Mutating a minibinder against a bacterial thioredoxin

An arginine on a loop of the target, a bacterial thiol reductase thioredoxin, placed a positive charge beside a largely nonpolar patch of proline, leucine and isoleucine. An 80-residue minibinder was modelled against this site and mutated, with each variant built on the best design so far, called the template. All structures and effects on binding were computed, and none was measured.

Target sequence: MNMKPTVEIDEANFETEVLRSSQPVLVEFATGWSLPSMMLDGALDEIAAEFVDRLKVATVKLDRSPNLGLWYGIRCIPTMLYFVDGEVSIGIFGTTSKEAILSQLKPAISSRHMPEPNLINMTSTTKPQSYAP

Starting binder sequence: MLYVKLVKENGIYILELRDDNDEVITEVFNRGLNIPDSLYARIELMTIYLKAMGLSEKTIKRIKRQMEELIEEVIEEELQ

Predicted starting complex, target first:
Amino acid sequence: MNMKPTVEIDEANFETEVLRSSQPVLVEFATGWSLPSMMLDGALDEIAAEFVDRLKVATVKLDRSPNLGLWYGIRCIPTMLYFVDGEVSIGIFGTTSKEAILSQLKPAISSRHMPEPNLINMTSTTKPQSYAP
Amino acid sequence: MLYVKLVKENGIYILELRDDNDEVITEVFNRGLNIPDSLYARIELMTIYLKAMGLSEKTIKRIKRQMEELIEEVIEEELQ
């Protein structure tokens, strides 16, 4: 049985697999053997399998790719960053449950419609510019 | 000279790397877990970053020793 629904990321494939992904990417930043990171692995595998058509789950091993940790300011392991169109949308810090992860992601996952309009095909919208000074 | 401090905020132990002006350069922590493996994970992440910053092996060894002493003291206190 092929049991690898998650993608391992390093500096060589980060741009292709995360920044240029057509799907949102939930990226775990962890070390390869720490107990807090290992406790999360089961939850991430379940999420990857359950949402295979709607998001990608990936991991960064900070012992192998420390500059990715420095670039994104990772101070806590594990940390998960949810990337949408190459930008960080949601950060989830520390060991947590599958339910807690999904609770934080559900607004973004449930948005099957493009929540941010495509500027190329957008109809003009006019909003009041009254600002409280 | 760079050095490390261990502080506790809201039940969470934080390792701080500080410079000669006592300013925090970077910090590492782990939310929700204060067991020995989690405490040692803070040392692991800080060590990873010390190496990535290009610090000398001598400096890394000194700071790592400081972190180990701080963390081992906490583990001893928590196990009593």

At the start, the binder's third strand ran along that arginine, target Arg75, with binder Glu27 forming a salt bridge to it and binder Phe29 pairing with its backbone. The binder's first helix covered the neighbouring surface, including target Leu62, Pro66, Leu70 and Ile77.

Variant 1 was T26L/A41I. Binder Thr26 had no lasting contact, while Ala41 on the helix rested against target Ile77. The pair was predicted to strengthen binding and became the template. Ile41 reached target Pro36 as well as Ile77, and Leu26 grazed target Leu70. Binder Leu45 gained target Cys76, although binder Val28 lost its packing and Asn30 its hydrogen bond. Added nonpolar burial probably outweighed these losses, but neither mutation was tested alone.

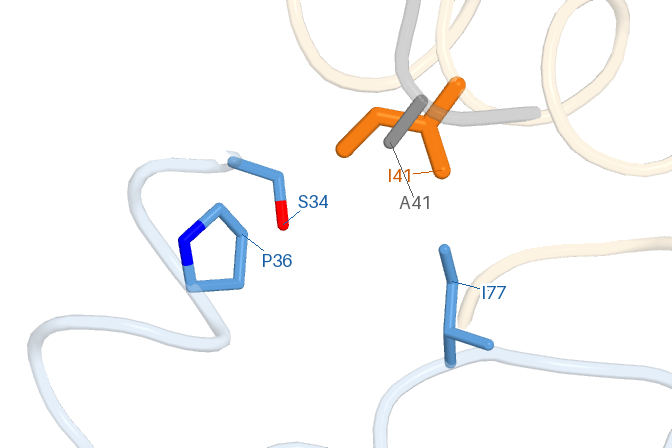
A41I, with the old side chain in gray, the new one in orange, and target Ser34, Pro36 and Ile77 in blue. Each close-up shows one of several predicted models, with close polar atoms joined by dashes; some don't hold up in repeat predictions, and the text doesn't count them.

Variant 2 combined F29E/D37E/M53L. Binder Phe29 had lain against target Arg75 and Cys76, whereas Asp37 and Met53 had no regular partners. Predicted binding strengthened, and all three mutations were carried forward. Glu29 left Cys76 but kept the backbone hydrogen bond and packing with Arg75, and Leu53 brushed target Leu70. A negative charge near the arginine may have helped, though this model showed no salt bridge from Glu29.

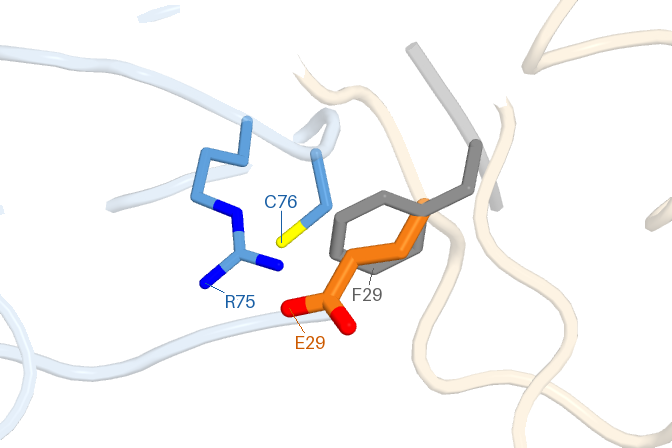
F29E beside target Arg75 and Cys76.

Variant 3, I41Q/G54F, changed the isoleucine that spanned target Pro36 and Ile77, along with a binder loop glycine that made no stable contact. It was predicted to weaken binding and was set aside. Gln41 only skimmed target Ser34, and Phe54 found no partner. A polar amide seemed a poor match for that nonpolar spot, though replacing the glycine could also have strained the loop.

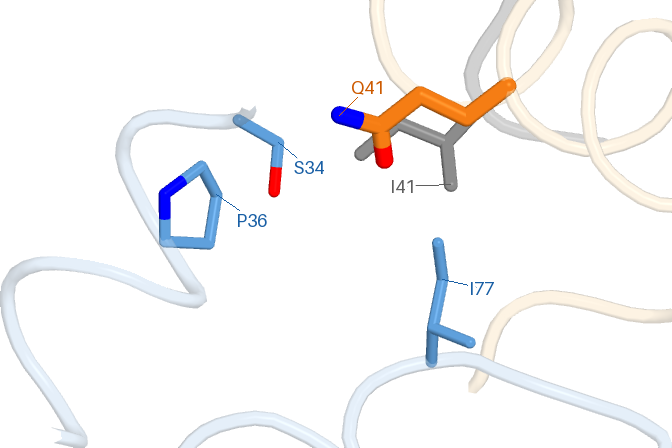
I41Q near target Ser34, Pro36 and Ile77.

In variant 4, E27W/G54V, the same glycine was mutated together with binder Glu27, the salt-bridge partner of target Arg75. Modelled binding weakened sharply, so the template stood. Trp27 still leaned on the arginine but could not pair with its charge, Val54 made no contact, and binder Leu26 drew away from target Leu70. The lost salt bridge was a likely cause, with the loop change again a possible contributor.

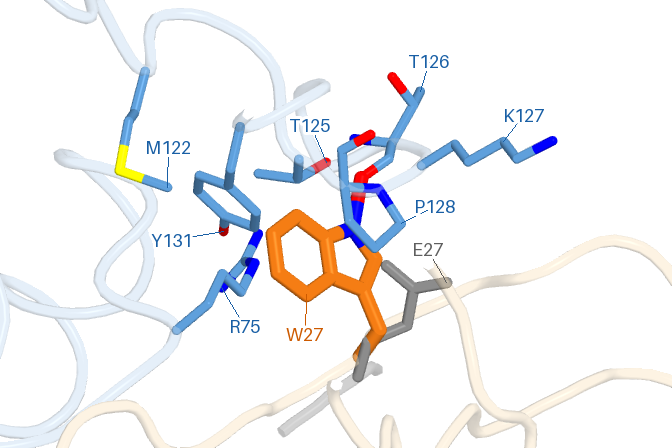
E27W with target Arg75 and residues near the target's C terminus, including Lys127 and Tyr131.

Variant 5 introduced V24I/R42A at two binder positions, in a loop and on the helix, that had no persistent target contact. It was predicted to strengthen binding and became the template. Neither new residue engaged the target, but binder Arg31 now met target Cys76, and binder Glu37 met target Pro36. In this template, binder Glu29 also formed a salt bridge with target Arg75. Contacts at the mutated positions did not explain the gain, which may have been indirect.

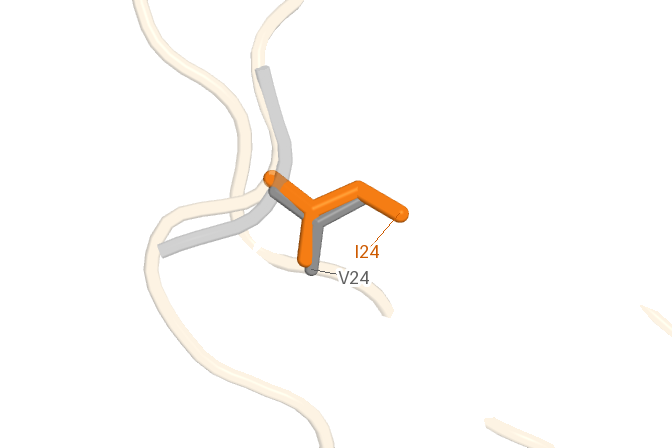
V24I, with no target residue near enough to be drawn.

Variant 6 was E29Q/I48E. Glu29 had held target Arg75 through both backbone and side chain, and Ile48 had covered target Leu62 and Asp63. The prediction was for much weaker binding. The binder adopted a different pose, with Gln29 bonded to the backbone of target Ile77 and Thr95, and Glu48 close to the negative Asp63. Removing one attraction while adding a repulsion plausibly disfavoured the earlier arrangement.

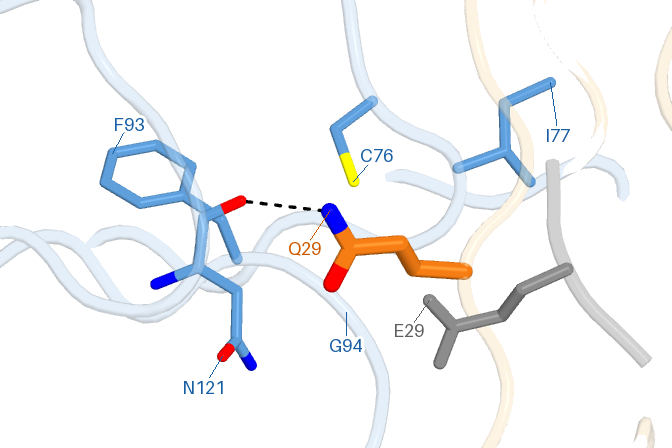
E29Q near target Cys76, Ile77, Phe93 and Gly94, with the old binder laid onto the new pose.

Variant 7, E27I/E29A/Y49F, replaced both glutamates at target Arg75 and also binder Tyr49, which lay against target Gly69 and Leu70 and hydrogen-bonded to the backbone of target Gly69 and Ile74. Binding was predicted to weaken greatly. Ile27 still touched Arg75 and Ala29 kept the backbone pairing, but the salt bridges were gone. Phe49 filled the tyrosine's place without its hydrogen bonds. Packing apparently could not make up for these combined polar losses.

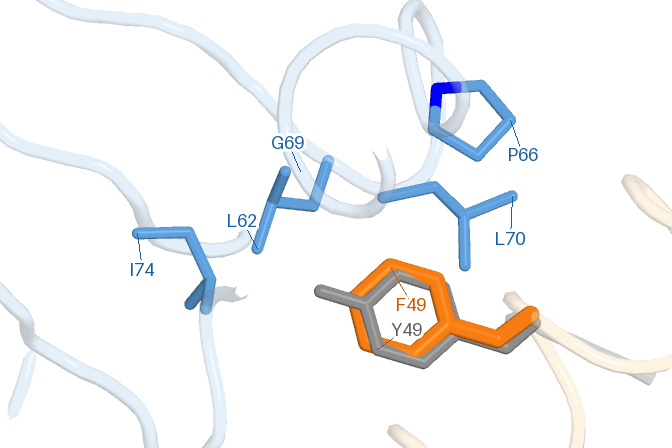
Y49F among target Leu62, Pro66, Gly69, Leu70 and Ile74.

Variant 8 carried E27I/V28M/A52S. Glu27 had paired with target Arg75, Val28 had just reached it, and Ala52 had sat on target Pro66. These mutations were predicted to weaken binding substantially. Several contacts were nevertheless added: Met28 settled against Arg75, Ser52 hydrogen-bonded to target Asn67 while keeping Pro66, and binder Leu53 closed on target Leu70. The missing Glu27 salt bridge may have mattered more than all of them.

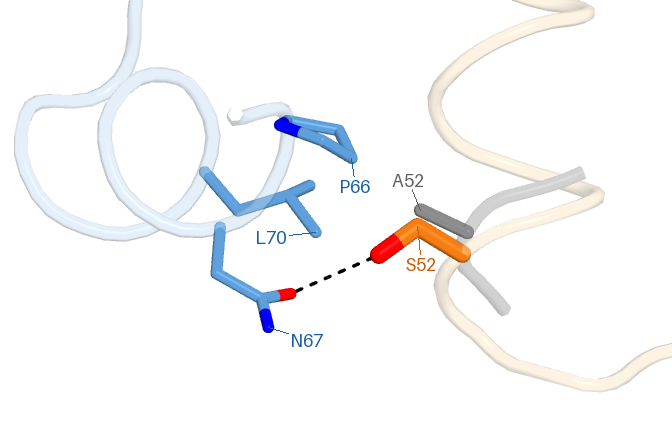
A52S beside target Pro66, Asn67 and Leu70.

Variant 9, E29D/E37D/Y49W, shortened the glutamates touching target Arg75 and Pro36 and enlarged the ring at target Gly69 and Leu70. Computed binding weakened, and the template was retained. In a shifted pose, Asp29 kept the salt bridge and backbone bond but no longer packed against Arg75, while Asp37 lost Pro36. Trp49 spread onto target Leu62 and Pro66 and bonded to the backbone of target Ile74, though no longer to Gly69. Similar chemistry with a different reach seemed to fit less well.

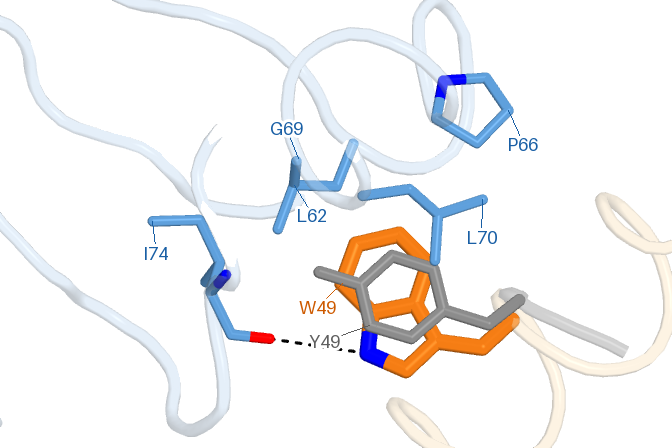
Y49W among target Leu62, Pro66, Gly69, Leu70 and Ile74.

Variant 10 was E27Y/L45D. Besides the Glu27 salt bridge, it involved binder Leu45, which lay across target Arg75, Cys76 and Ile77. A large weakening of binding was predicted. The binder docked differently, with Tyr27 pairing with the backbone of Arg75 and Ile77, and Asp45 hydrogen-bonding to target Thr31. The cost of burying a carboxylate in the leucine's place, added to the lost charge pair, could account for the move.

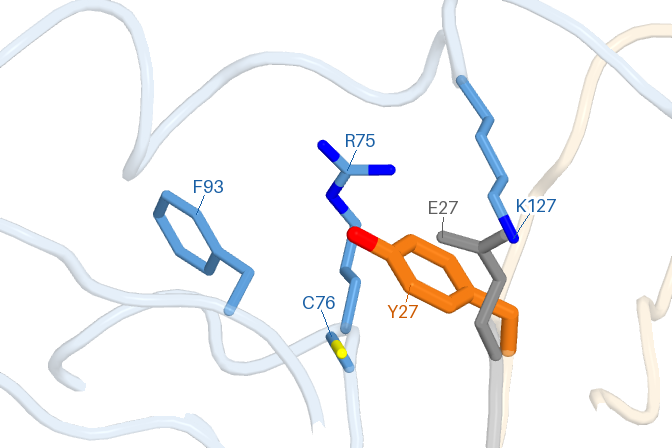
E27Y near target Arg75, Cys76, Phe93 and Lys127, with the old binder laid onto the new pose.

Variant 11, V28Q/L45Y, altered the same leucine and the valine at the fringe of target Arg75. It was predicted to weaken binding markedly. Gln28 bonded to the backbone of target Ile74, and Tyr45 to target Thr31 and Ser34. The pose slid, however, and binder Glu29, Glu37 and Ile41 lost their packing against target Arg75, Pro36 and Ile77, respectively. The new hydrogen bonds appeared to come at the expense of the surrounding fit.

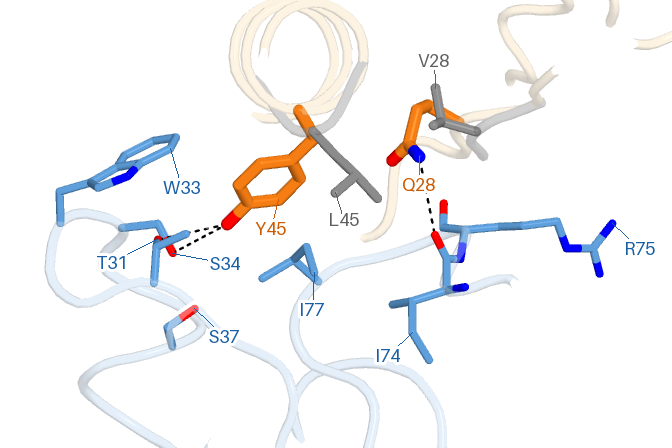
L45Y and V28Q with target Thr31, Trp33, Ser34, Ile74, Arg75 and Ile77.

In variant 12, E27H/E29L/A52M, the mutations fell on both acidic partners of target Arg75 and on the alanine over target Pro66. Predicted binding was far weaker than the template's. Met52 extended to target Asn67 and Leu70, and Leu29 touched target Cys76. His27 and Leu29 each hydrogen-bonded with Arg75, but neither formed a salt bridge, again suggesting that wider contact was no substitute for charge pairing.

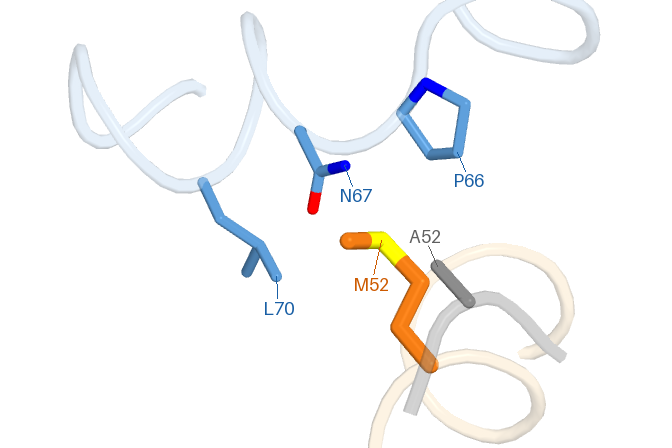
A52M against target Pro66, Asn67 and Leu70.

Variant 13 combined E29W/E37V/Y49I. The old residues had engaged target Arg75, target Pro36 and the patch around target Gly69, respectively. Binding was predicted to weaken severely. The binder could not be placed reliably, so no new contacts could be read. Losing a salt bridge together with the tyrosine's ring and hydroxyl was a plausible cause.

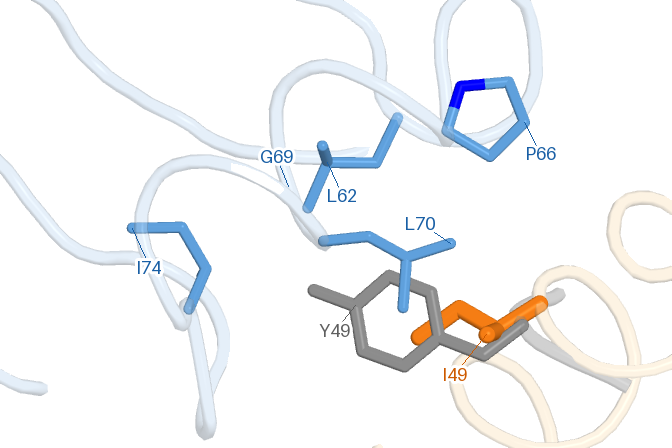
Y49I near target Gly69, Leu70 and Ile74, with the variant laid onto the earlier design's pose.

Variant 14, L45Y/Y49M, changed the leucine lying across target Arg75 to Ile77 and the tyrosine bonded to target Gly69 and Ile74. This pair was predicted to weaken binding and was not kept. Tyr45 took over the hydrogen bond to the Ile74 backbone, while Met49 lay against target Pro66, Gly69 and Leu70. That partial replacement may explain why the loss was smaller than in variant 11, where Tyr45 had to sit alongside Tyr49.

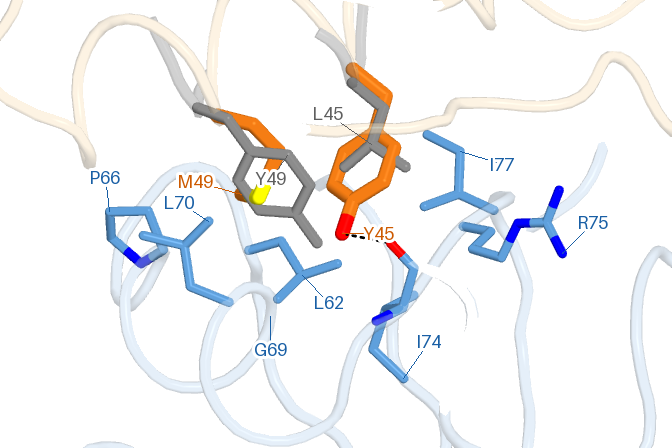
L45Y and Y49M with target Leu62, Pro66, Gly69, Leu70, Ile74, Arg75 and Ile77.

Variant 15 was I41T/E44D/Y49D. Ile41 had covered target Pro36 and Ile77, Glu44 lightly touched target Trp33 and Ser34, and Tyr49 occupied the patch at target Gly69 and Leu70. Modelled binding weakened drastically, and no dependable pose emerged. Shorter, more polar side chains at binder positions 41 and 49 probably stripped the helix of much of its nonpolar face.

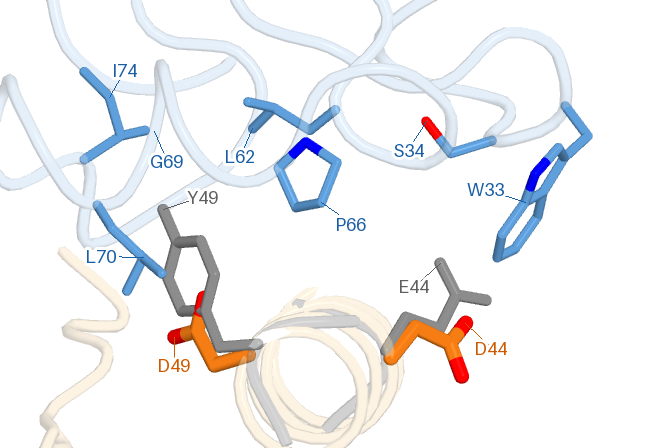
Y49D and E44D near target Trp33, Ser34, Gly69, Leu70 and Ile74, with the variant laid onto the earlier design's pose.

Variant 16, E44A/Y49R, again replaced the glutamate near target Trp33 and the tyrosine bonded to the target backbone. It was predicted to weaken binding by a wide margin, and the binder's placement was uncertain. Since Glu44 had made so little contact, the likelier problem was a flexible, charged arginine where an aromatic ring had been, although the mutations were not separated.

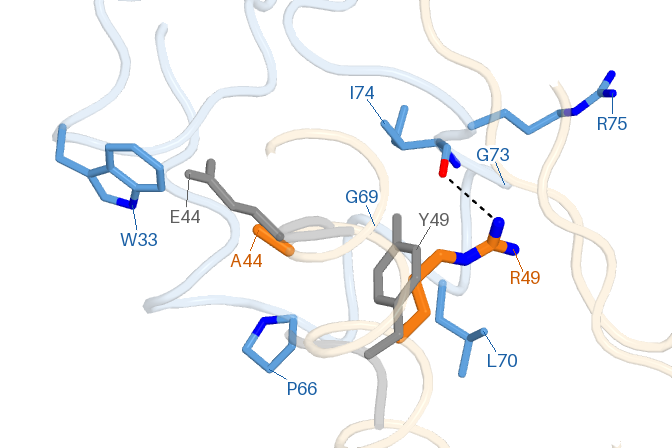
Y49R and E44A with target Trp33, Pro66, Gly69, Leu70, Ile74 and Arg75.

Variant 17 carried I14R/A52M. Ile14, on the binder's second strand, had grazed target Arg75, and Ala52 had rested on target Pro66. Much weaker binding was predicted. Arg14 made no lasting contact, while Met52 again reached target Asn67 and Leu70. The contacts did not explain so large a loss; a positive charge near Arg75 and crowding at binder position 52 were both possibilities.

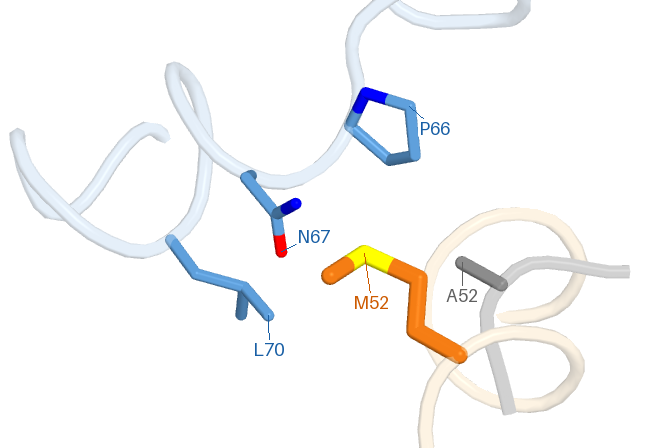
A52M beside target Pro66, Asn67 and Leu70.

Variant 18, L26R/E27R/E29A, changed the leucine at the edge of target Leu70 and both glutamates paired with target Arg75. Computed binding weakened steeply. Arg26 lay against Leu70, the binder helix gained some packing, and Ala29 kept its backbone bond, but Arg27 now brought a positive charge close to Arg75. Turning attraction into repulsion probably overwhelmed the gains.

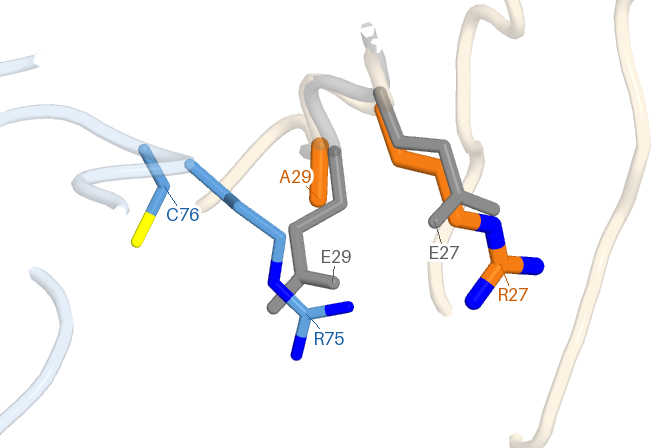
E29A and E27R beside target Arg75 and Cys76.

Variant 19 was L26V/Y49E. Both old residues had touched target Leu70, Leu26 faintly and Tyr49 closely, with the tyrosine also bonding to the target backbone. The pair was predicted to weaken binding greatly and gave no trustworthy pose. Glutamate probably suited the tyrosine's site poorly, since a carboxylate is costly to bury and cannot donate a hydrogen bond to a backbone carbonyl.

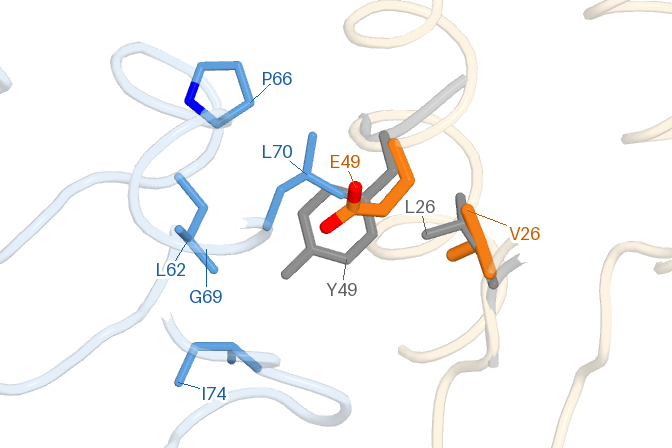
Y49E and L26V near target Pro66, Gly69, Leu70 and Ile74, with the variant laid onto the earlier design's pose.

The best design overall was variant 5, which had accumulated V24I/T26L/F29E/D37E/A41I/R42A/M53L. It was predicted to bind far more strongly than the starting design, and its interface was modelled with confidence.

Final binder sequence: MLYVKLVKENGIYILELRDDNDEIILEVENRGLNIPESLYIAIELMTIYLKALGLSEKTIKRIKRQMEELIEEVIEEELQ

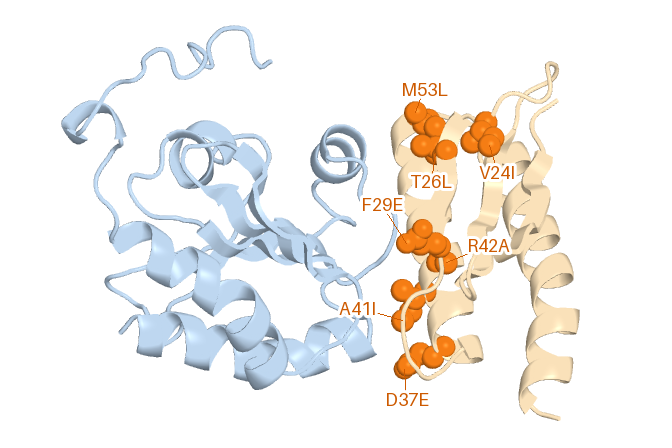
The final complex, with the target in pale blue, the binder in pale orange, and side chains that differ from the start as orange spheres.

Taken together, the predictions favored a binder strand that paired with the backbone of target Arg75 and offered it glutamates from positions 27 and 29. On the binder helix, they favored aliphatic side chains: Ile41 against target Pro36 and Ile77, Leu45 across target Arg75 to Ile77, Ile48 over target Leu62 and Asp63, and a small Ala52 on target Pro66. Tyrosine fared best at binder position 49, combining a ring against target Gly69 and Leu70 with hydrogen bonds to the backbone of target Gly69 and Ile74. Binder Arg31, against target Cys76 and Phe93, and binder Glu37, against target Pro36, completed the interface.

The predictions disfavored removing the acids around target Arg75 or placing like charges beside target Arg75 or Asp63. They also went against polar residues at binder position 41, charges at 45 or 49, and larger side chains at 45 or 52. Because every variant carried several mutations, these preferences were inferred from combinations. Across them, extra contacts did not rescue predicted binding once the salt bridges to the arginine were given up.